The target is the putative damage-inducible protein DinB from Thermoactinomycetaceae, possibly just one domain of it: MTKEEYLNDWKRSRAYTRNVMEAMPEDRADFRPADGMMSFREQLLHILYAEEWFLRGILENDWEQRSEFTAENHPDLPSVKAAYPSASERHWKWIEGMEDLEELVKTPLSDQPIPKKTLLRKLVGHEIHHRGQLIVYLRMCGAEPPAYQV

The starting binder is a 74-residue helical miniprotein: MDLLEYAMERAGELSDEMENFRSAEVVYHKVMEFAYENGNSEEGIEELEELIDKLYDAASNDPDEFWELAAELR

Predicted structure:
């Protein structure tokens, strides 16, 4: 996996997440399937939170950071939609600037240091995970999910 | 919706295991769709694991079958 190949996959995955986000009626953004599950809005914020956490953990070796992508700071779907372009551009630039994707990184996600490229793969996998849940949220709310984008 | 909660946790494991992001997306959608449609099933978890095994086997051993299963996505 080259950095360029990864960035193409990352952009495609993010575009699909944004299509899913656009399909939810704004007045249903706080829907959750059950108590204890994140709402639609919380899921979208979690995608950005986890991405920033991963990338800063890789780049700064600091895995205790907190991000501003919280439900309190983004109280409605329009505010989440507004956050996605700038956050995505920043994260893209951080990935583009990474050197030596084979370099081992110490992380709480593994007992052993693992390559940057492995952490980067987990990041897109994490977005796929949450996006798949959001597709079900859309169906539960009577919204039509966007066309499947492989 | 105990099946849905199980499926969400299980599907996270699947996305970590698959090398191909397109295949991972398909598997995830199938798993979550099954859980949504069968949330009240008494045998739902067992049936879900059978579906997961079928999808993994097809993804590994029969790409044509895998993509036929994927074409059934809504």
């Amino acid at each position: 996996m080259t950095k360029e190949e990864y960035l193409n996959d990352w952009k495609r995955s993010r575009a699909y997440t944004r299509n899913v986000m656009e399909a939810m009626p704004e007045d249903r953004a706080d829907f959750r399937p059950a108590d204890g599950m994140m709402s639609f809005r919380e899921q979208l914020l979690h995608i950005l939170y986890a991405e920033e956490w991963f990338l800063r953990g890789i780049l700064e070796n600091d895995w205790e950071q907190r991000s501003e992508f919280t439900a309190e700071n983004h109280p409605d779907l329009p505010s989440v939609k507004a956050a996605y372009p700038s956050a995505s551009e920043r994260h893209w630039k951080w990935i583009e600037g990474m050197e030596d994707l084979e370099e081992l990184v110490k992380t709480p996600l593994s007992d052993q240091p693992i390559p940057k490229k492995t952490l980067l793969r987990k990041l897109v996998g994490h977005e796929i995970h949450h996006r798949g849940q959001l597709i079900v949220y859309l169906r539960m709310c009577g919204a039509e999910p966007p066309a499947y984008q492989v | 919706m105990d099946l849905l909660e199980y499926a969400m946790e299980r599907a996270g494991e699947l996305s970590d295991e698959m090398e191909n992001f397109r295949s991972a997306e398909v598997v995830y959608h199938k798993v979550m769709e099954f859980a949504y449609e069968n949330g009240n099933s008494e045998e739902g978890i067992e049936e879900l694991e059978e579906l997961i095994d079928k999808l993994y086997d097809a993804a590994s051993n029969d790409p044509d079958e895998f993509w036929e299963l994927a074409a059934e996505l809504r």

The site on the target is mostly helical, taking in Tyr6, Asp9, Tyr16 and a stretch from Arg121 to Met140. Loops add Pro33, Met37 and the tail from Tyr148 to Val150. Every structure and binding outcome here comes from computation, with nothing measured in the lab.

Each variant is made from, and compared with, the parent sequence, meaning the best design so far. Swaps are always in the binder, which at the outset has no reliable predicted placement on the target.

## Leucine 73 to methionine

Swapping leucine 73 to methionine, in the fourth helix, leaves predicted affinity about the same. One hydrophobic side chain replaces another, and the binder still has no settled position. The parent sequence stays.

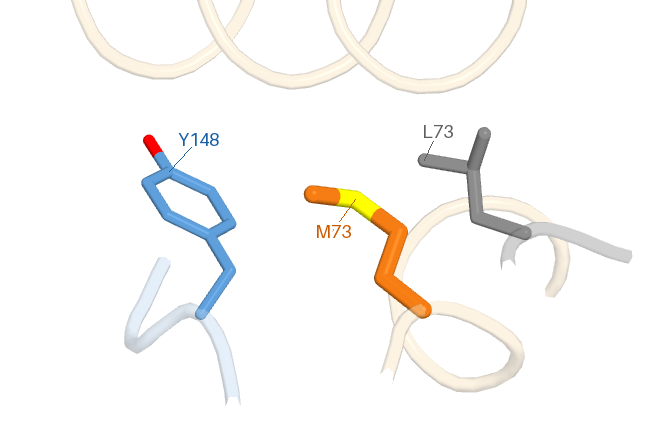
Leucine 73 to methionine with Tyr148, showing the old side chain in gray, the new one in orange and the target in blue. In every panel, a dashed line is a polar contact in that particular model; some don't hold up in repeat predictions, and the text doesn't count them.

## Arginine 22 to phenylalanine, glutamate 33 to asparagine

Changing arginine 22 to phenylalanine and glutamate 33 to asparagine is expected to hurt. Both swaps remove a charge from the second helix, but neither design docks convincingly, so contacts cannot explain the drop.

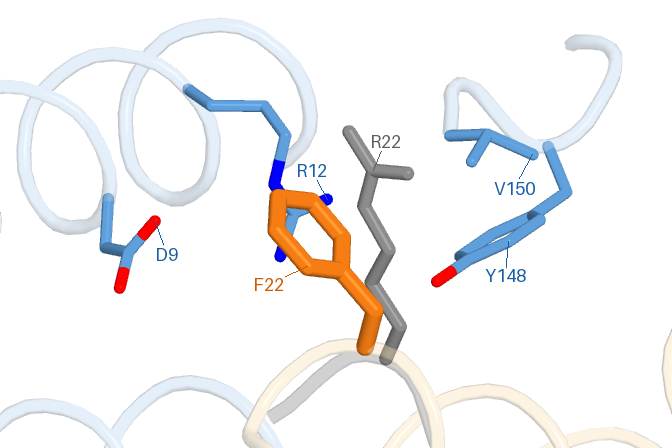
Arginine 22 to phenylalanine, with target Asp9, Arg12, Tyr148 and Val150.

## Valine 26 to leucine, alanine 70 to glutamate

Together, valine 26 to leucine and alanine 70 to glutamate are predicted to stabilize the complex. The binder now takes up a definite position. Leu26, in the second helix, makes a backbone hydrogen bond to the target's Tyr148, and Glu70, in the fourth, rests against that same tyrosine. The longer side chains may help form a seat for the target's tail, though neither swap can claim the credit alone. Both enter the parent sequence.

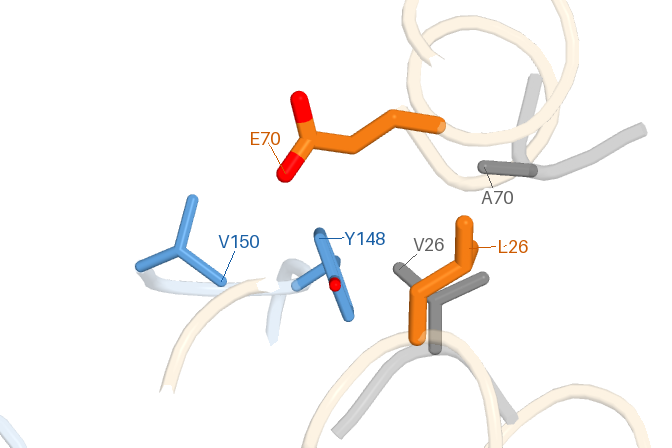
Valine 26 to leucine and alanine 70 to glutamate, with target Tyr148 and Val150.

## Phenylalanine 21 to tyrosine, glutamate 70 to isoleucine

Predicted affinity is far lower with phenylalanine 21 to tyrosine and glutamate 70 to isoleucine. In the parent sequence, Phe21 nestles among the target's Tyr6, Asp9, Arg121, Val124 and Ile128, while Glu70 meets Tyr148. The variant has no dependable placement, and either swap could be responsible.

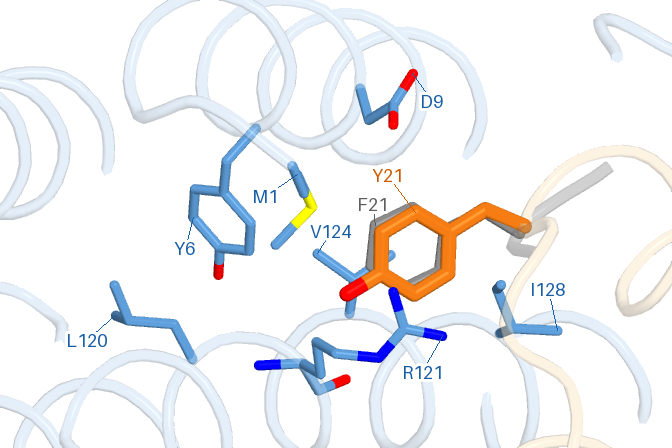
Phenylalanine 21 to tyrosine, with target residues including Tyr6, Asp9, Arg121, Val124 and Ile128.

## Methionine 8 to glutamine, glutamate 25 to serine

The pairing of methionine 8 to glutamine and glutamate 25 to serine is computed to be strongly unfavorable, and the docking becomes uncertain. Met8, in the first helix, had lain against the target's Met37 and Gln133. Glu25, in the second, had reached Tyr16, Ile128, Tyr148 and Val150 and formed a salt bridge with Arg131. Serine is probably too short for that job, but the glutamine may share the blame.

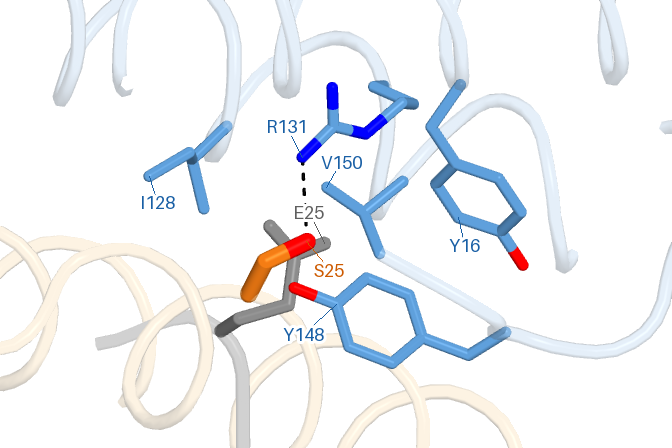
Glutamate 25 to serine, with target Tyr16, Ile128, Arg131, Tyr148 and Val150.

## Serine 15 to glutamine

Serine 15 to glutamine is predicted to be very damaging. This first-helix serine only grazes the target's Gly125 and His129, and with glutamine the binder no longer settles on the site. Since glycine lets a neighboring helix come close, there may be room here only for a small residue.

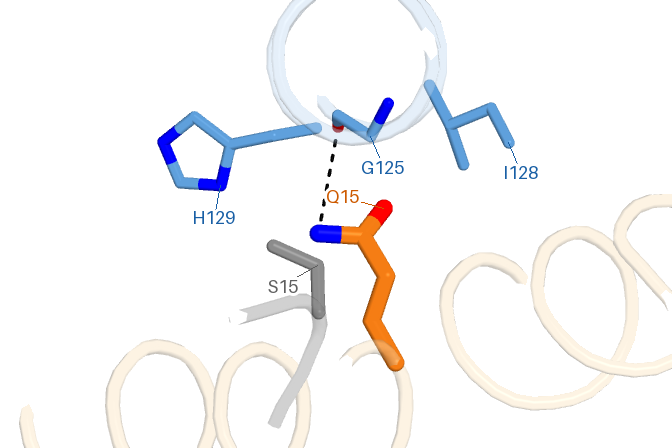
Serine 15 to glutamine, with target Gly125, Ile128 and His129.

## Leucine 26 to tyrosine

With leucine 26 to tyrosine, predicted affinity is lower. Leu26's hydrogen bond to the target's Tyr148 involves backbone, so a new side chain need not break it, yet the whole placement becomes doubtful. A bulky ring may crowd the tail where leucine fits.

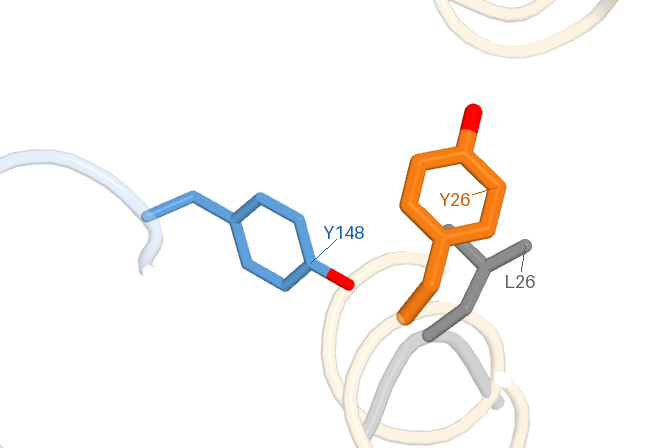
Leucine 26 to tyrosine, with target Tyr148.

## Methionine 8 to leucine

Changing methionine 8 to leucine is predicted to destabilize the complex severely. Methionine had fitted against the target's Met37 and Gln133, whereas the variant cannot be placed with confidence. Leucine is also hydrophobic, so methionine's longer, unbranched shape is probably what matters.

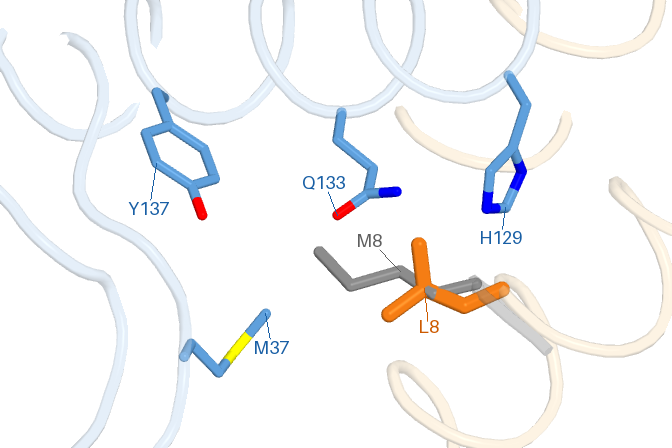
Methionine 8 to leucine, with target Met37, His129, Gln133 and Tyr137.

## Glutamate 37 to glutamine, leucine 73 to tryptophan

Glutamate 37 to glutamine, combined with leucine 73 to tryptophan, is expected to hurt. Glu37 had brushed the target's Arg139 and Leu73 had leaned on Tyr148, but the variant lacks a clear docking. Losing a negative charge near the arginine, adding bulk near the tyrosine, or both could account for it.

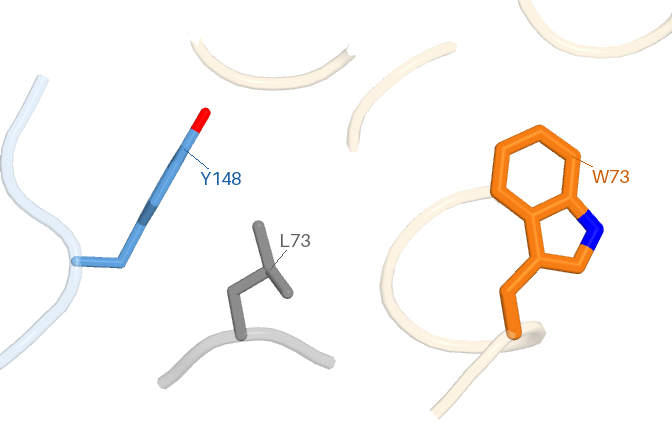
Leucine 73 to tryptophan, laid onto the earlier design's pose, with target Tyr148.

## Arginine 22 to tyrosine

Predicted affinity falls sharply on swapping arginine 22 to tyrosine. The arginine had lain along the target's Val150, and without it the binder's position is unresolved. A rigid ring may be a poor substitute for a flexible, charged chain here, which would also fit the earlier variant with Phe22.

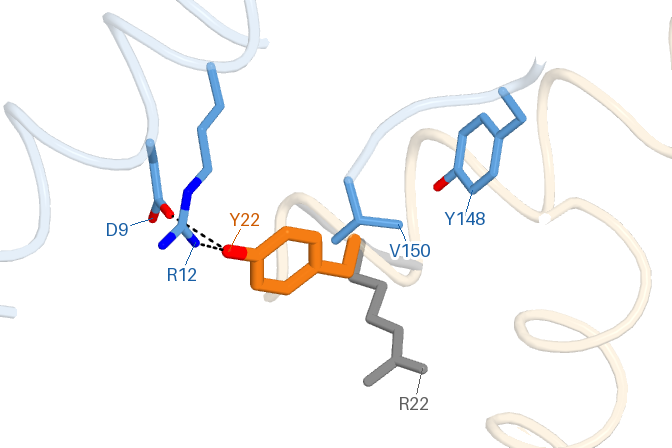
Arginine 22 to tyrosine, with target Asp9, Arg12, Tyr148 and Val150.

## Tyrosine 28 to aspartate

Tyrosine 28 to aspartate, in the second helix, is predicted to be highly advantageous. The tyrosine had pressed against the target's His129 and hydrogen bonded to it, while the smaller aspartate touches Ile128 instead. The binder's His29 loses contact with Ile135, but the first helix gains. Gly12 makes a backbone hydrogen bond to the target's His129, Ser15 sits snugly on Gly125, and Asp16 forms a salt bridge with Lys122.

The ring may have been propping that helix away from the target, a reminder that a residue with good contacts can still be in the way. Asp28 joins the parent sequence.

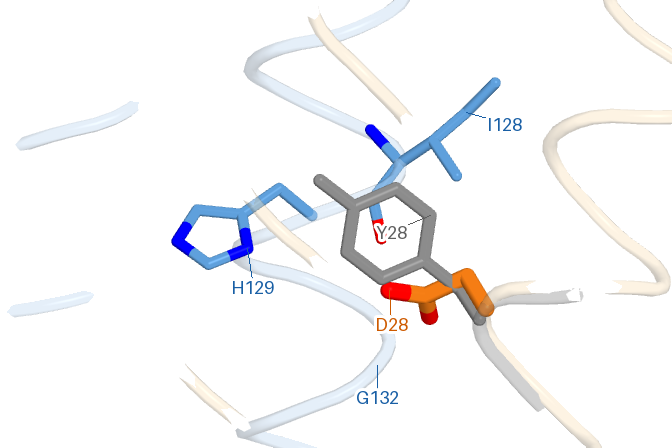
Tyrosine 28 to aspartate, with target Ile128, His129 and Gly132.

## Methionine 8 to leucine, with Asp28

In this parent sequence, methionine 8 to leucine is computed to be very unfavorable. The binder stays docked this time, and leucine still meets the target's Gln133 but no longer Met37. Glu25 also loses the target's Val150, and Met32 loses Gly132. This supports the idea that methionine's reach helps seat the whole binder.

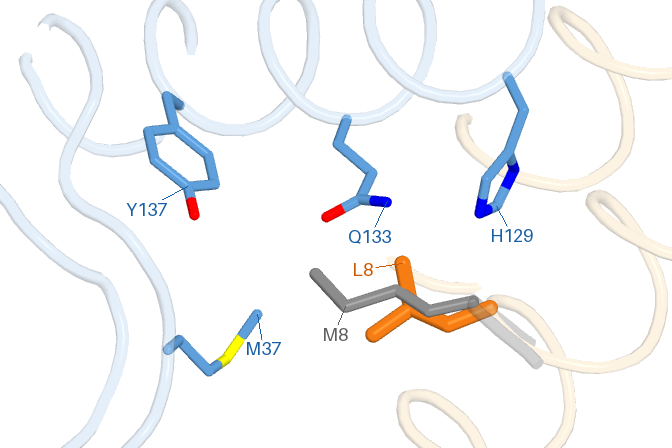
Methionine 8 to leucine, with target Met37, His129, Gln133 and Tyr137.

## Glutamate 25 to glutamine

Swapping glutamate 25 to glutamine is expected to help. Glutamine stays against the target's Tyr16, Ile128 and Tyr148 but lets go of Val150. It trades the Arg131 salt bridge for hydrogen bonds to Arg131, Tyr148 and the backbone of Gln149. Elsewhere, the binder's Leu4 picks up Pro33, and Glu70 and Arg74 pick up Val150.

An amide can both donate and accept hydrogen bonds, which probably suits this enclosed spot better than a carboxylate. Gln25 is carried forward.

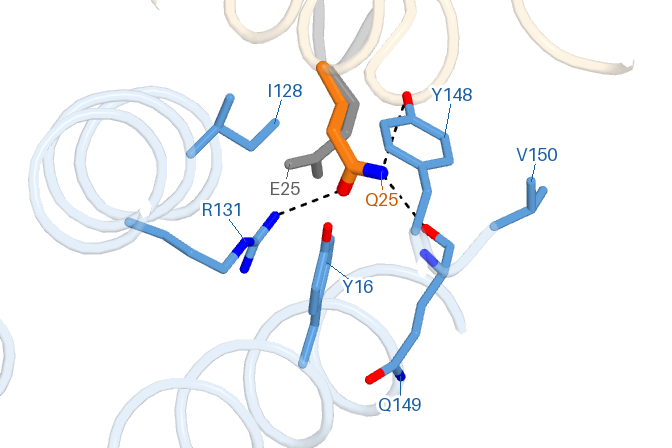
Glutamate 25 to glutamine, with target Tyr16, Ile128, Arg131, Tyr148, Gln149 and Val150.

## Alanine 11 to leucine

Alanine 11 to leucine is predicted to destabilize the complex greatly. Either residue only skims the target's His129, but with leucine the binder loses Gly12's hydrogen bond to His129 and Ser15's contact with Gly125, and Leu4 shifts from Pro33 to Val136. The extra bulk seems to lever the first helix out of place.

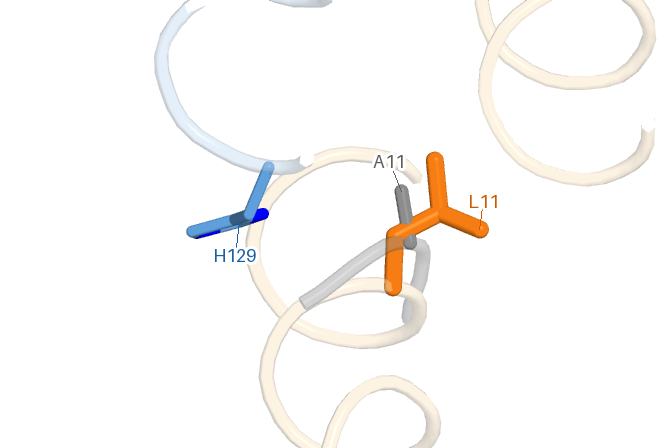
Alanine 11 to leucine, with target His129.

## Arginine 22 to phenylalanine

On its own, arginine 22 to phenylalanine is expected to hurt badly. Arg22 had touched the target's Val150, and the variant has no trustworthy placement. As with tyrosine, a ring seems unwelcome, though that modest contact hardly explains so large a drop.

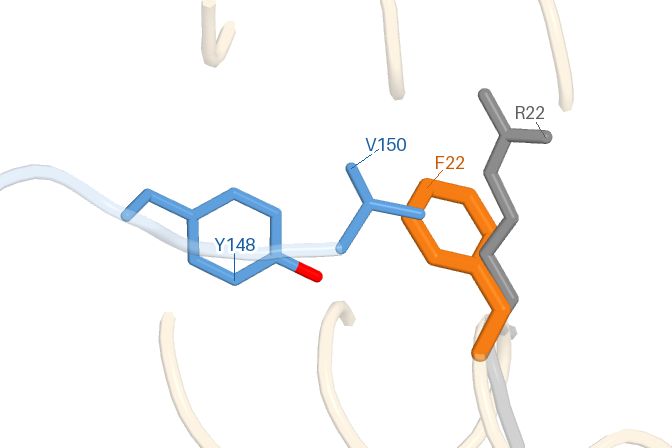
Arginine 22 to phenylalanine, with target Tyr148 and Val150.

## Phenylalanine 21 to tyrosine

Phenylalanine 21 to tyrosine is predicted to be tolerated, with little change either way. The ring keeps the target's Asp9, Val124 and Ile128, leaves Tyr6 and Arg121, and now meets Ser13, hydrogen bonding to its backbone. Gln25 loses Ile128, so gains and losses appear to cancel, and Phe21 stays. This casts suspicion on Ile70 in the earlier pairing, although the parent sequence has since changed.

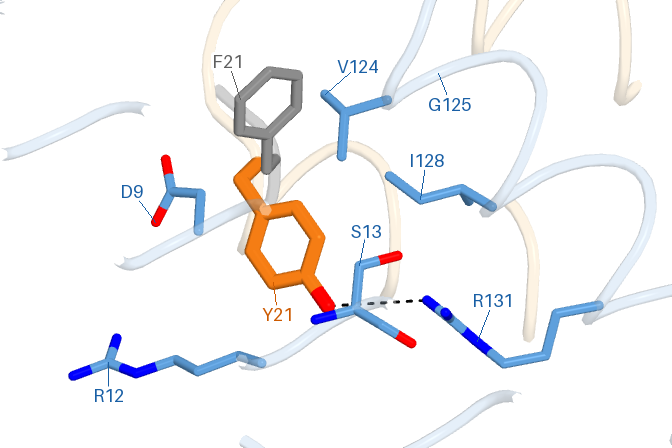
Phenylalanine 21 to tyrosine, with target residues including Asp9, Ser13, Val124 and Ile128.

## Glutamine 25 to methionine, glutamate 33 to aspartate

Combining glutamine 25 to methionine with glutamate 33 to aspartate makes predicted affinity much lower and leaves the docking in doubt. Methionine cannot reproduce Gln25's hydrogen bonds to the target's Arg131, Tyr148 and Gln149, whereas Glu33 had only been in glancing contact with Arg139. Position 25 is the likelier cause, but this variant cannot separate the two.

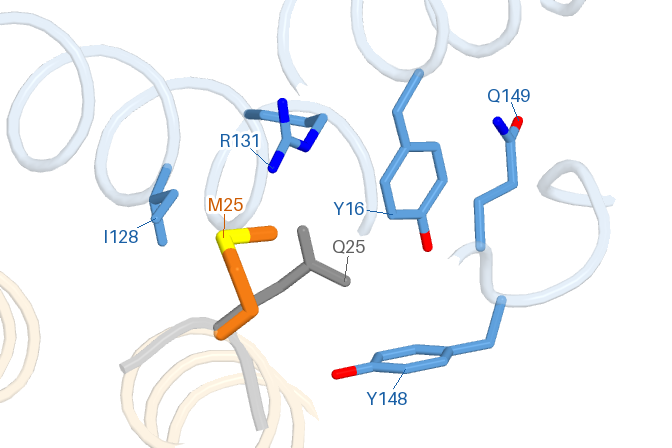
Glutamine 25 to methionine, laid onto the earlier design's pose, with target Tyr16, Ile128, Arg131, Tyr148 and Gln149.

## Arginine 74 to glutamate

Arginine 74 to glutamate is computed to be roughly neutral. The binder's terminal residue gives up its contact with the target's Val150 for a faint one with Tyr148. Charge seems to matter little at this edge, and Arg74 stays.

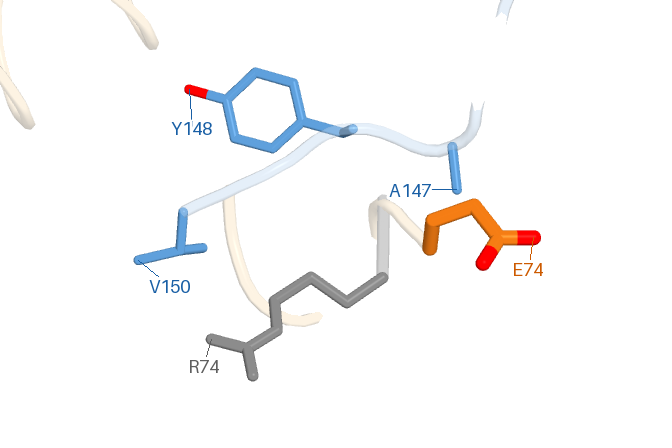
Arginine 74 to glutamate, with target Ala147, Tyr148 and Val150.

## What this target wants

The best design carries valine 26 to leucine, alanine 70 to glutamate, tyrosine 28 to aspartate and glutamate 25 to glutamine. It has a confidently modelled interface and far higher predicted affinity than the start: MDLLEYAMERAGELSDEMENFRSAQLVDHKVMEFAYENGNSEEGIEELEELIDKLYDAASNDPDEFWELEAELR

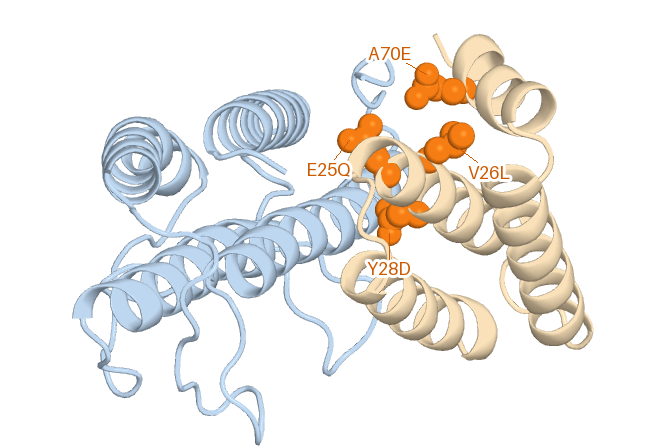
The final complex, with the target in pale blue, the binder in pale orange and the side chains that differ from the start as orange spheres.

The predictions favor a first helix that lies close to the target's Gly125 and His129. That means small residues at binder positions 11 and 15, and aspartate rather than tyrosine at neighboring position 28. Methionine's long, flexible chain is preferred at 8, reaching the target's Met37, while Asp16 pairs with Lys122.

On the second helix, they favor phenylalanine or tyrosine at 21, against the target's Val124 and Ile128, and glutamine at 25 to hydrogen bond with Arg131 and the tail. The binder's Leu26, His29, Glu70 and Leu73 gather around Tyr148, with Arg22 beside Val150. Farther along, Met32 and Tyr36 cover the target's Val136 and Glu37 forms a salt bridge with Arg139, though none of these three is varied alone.

The swaps the predictions most clearly disfavor are added bulk at 11 or 15, leucine at 8, an aromatic ring at 22 and tyrosine at 26.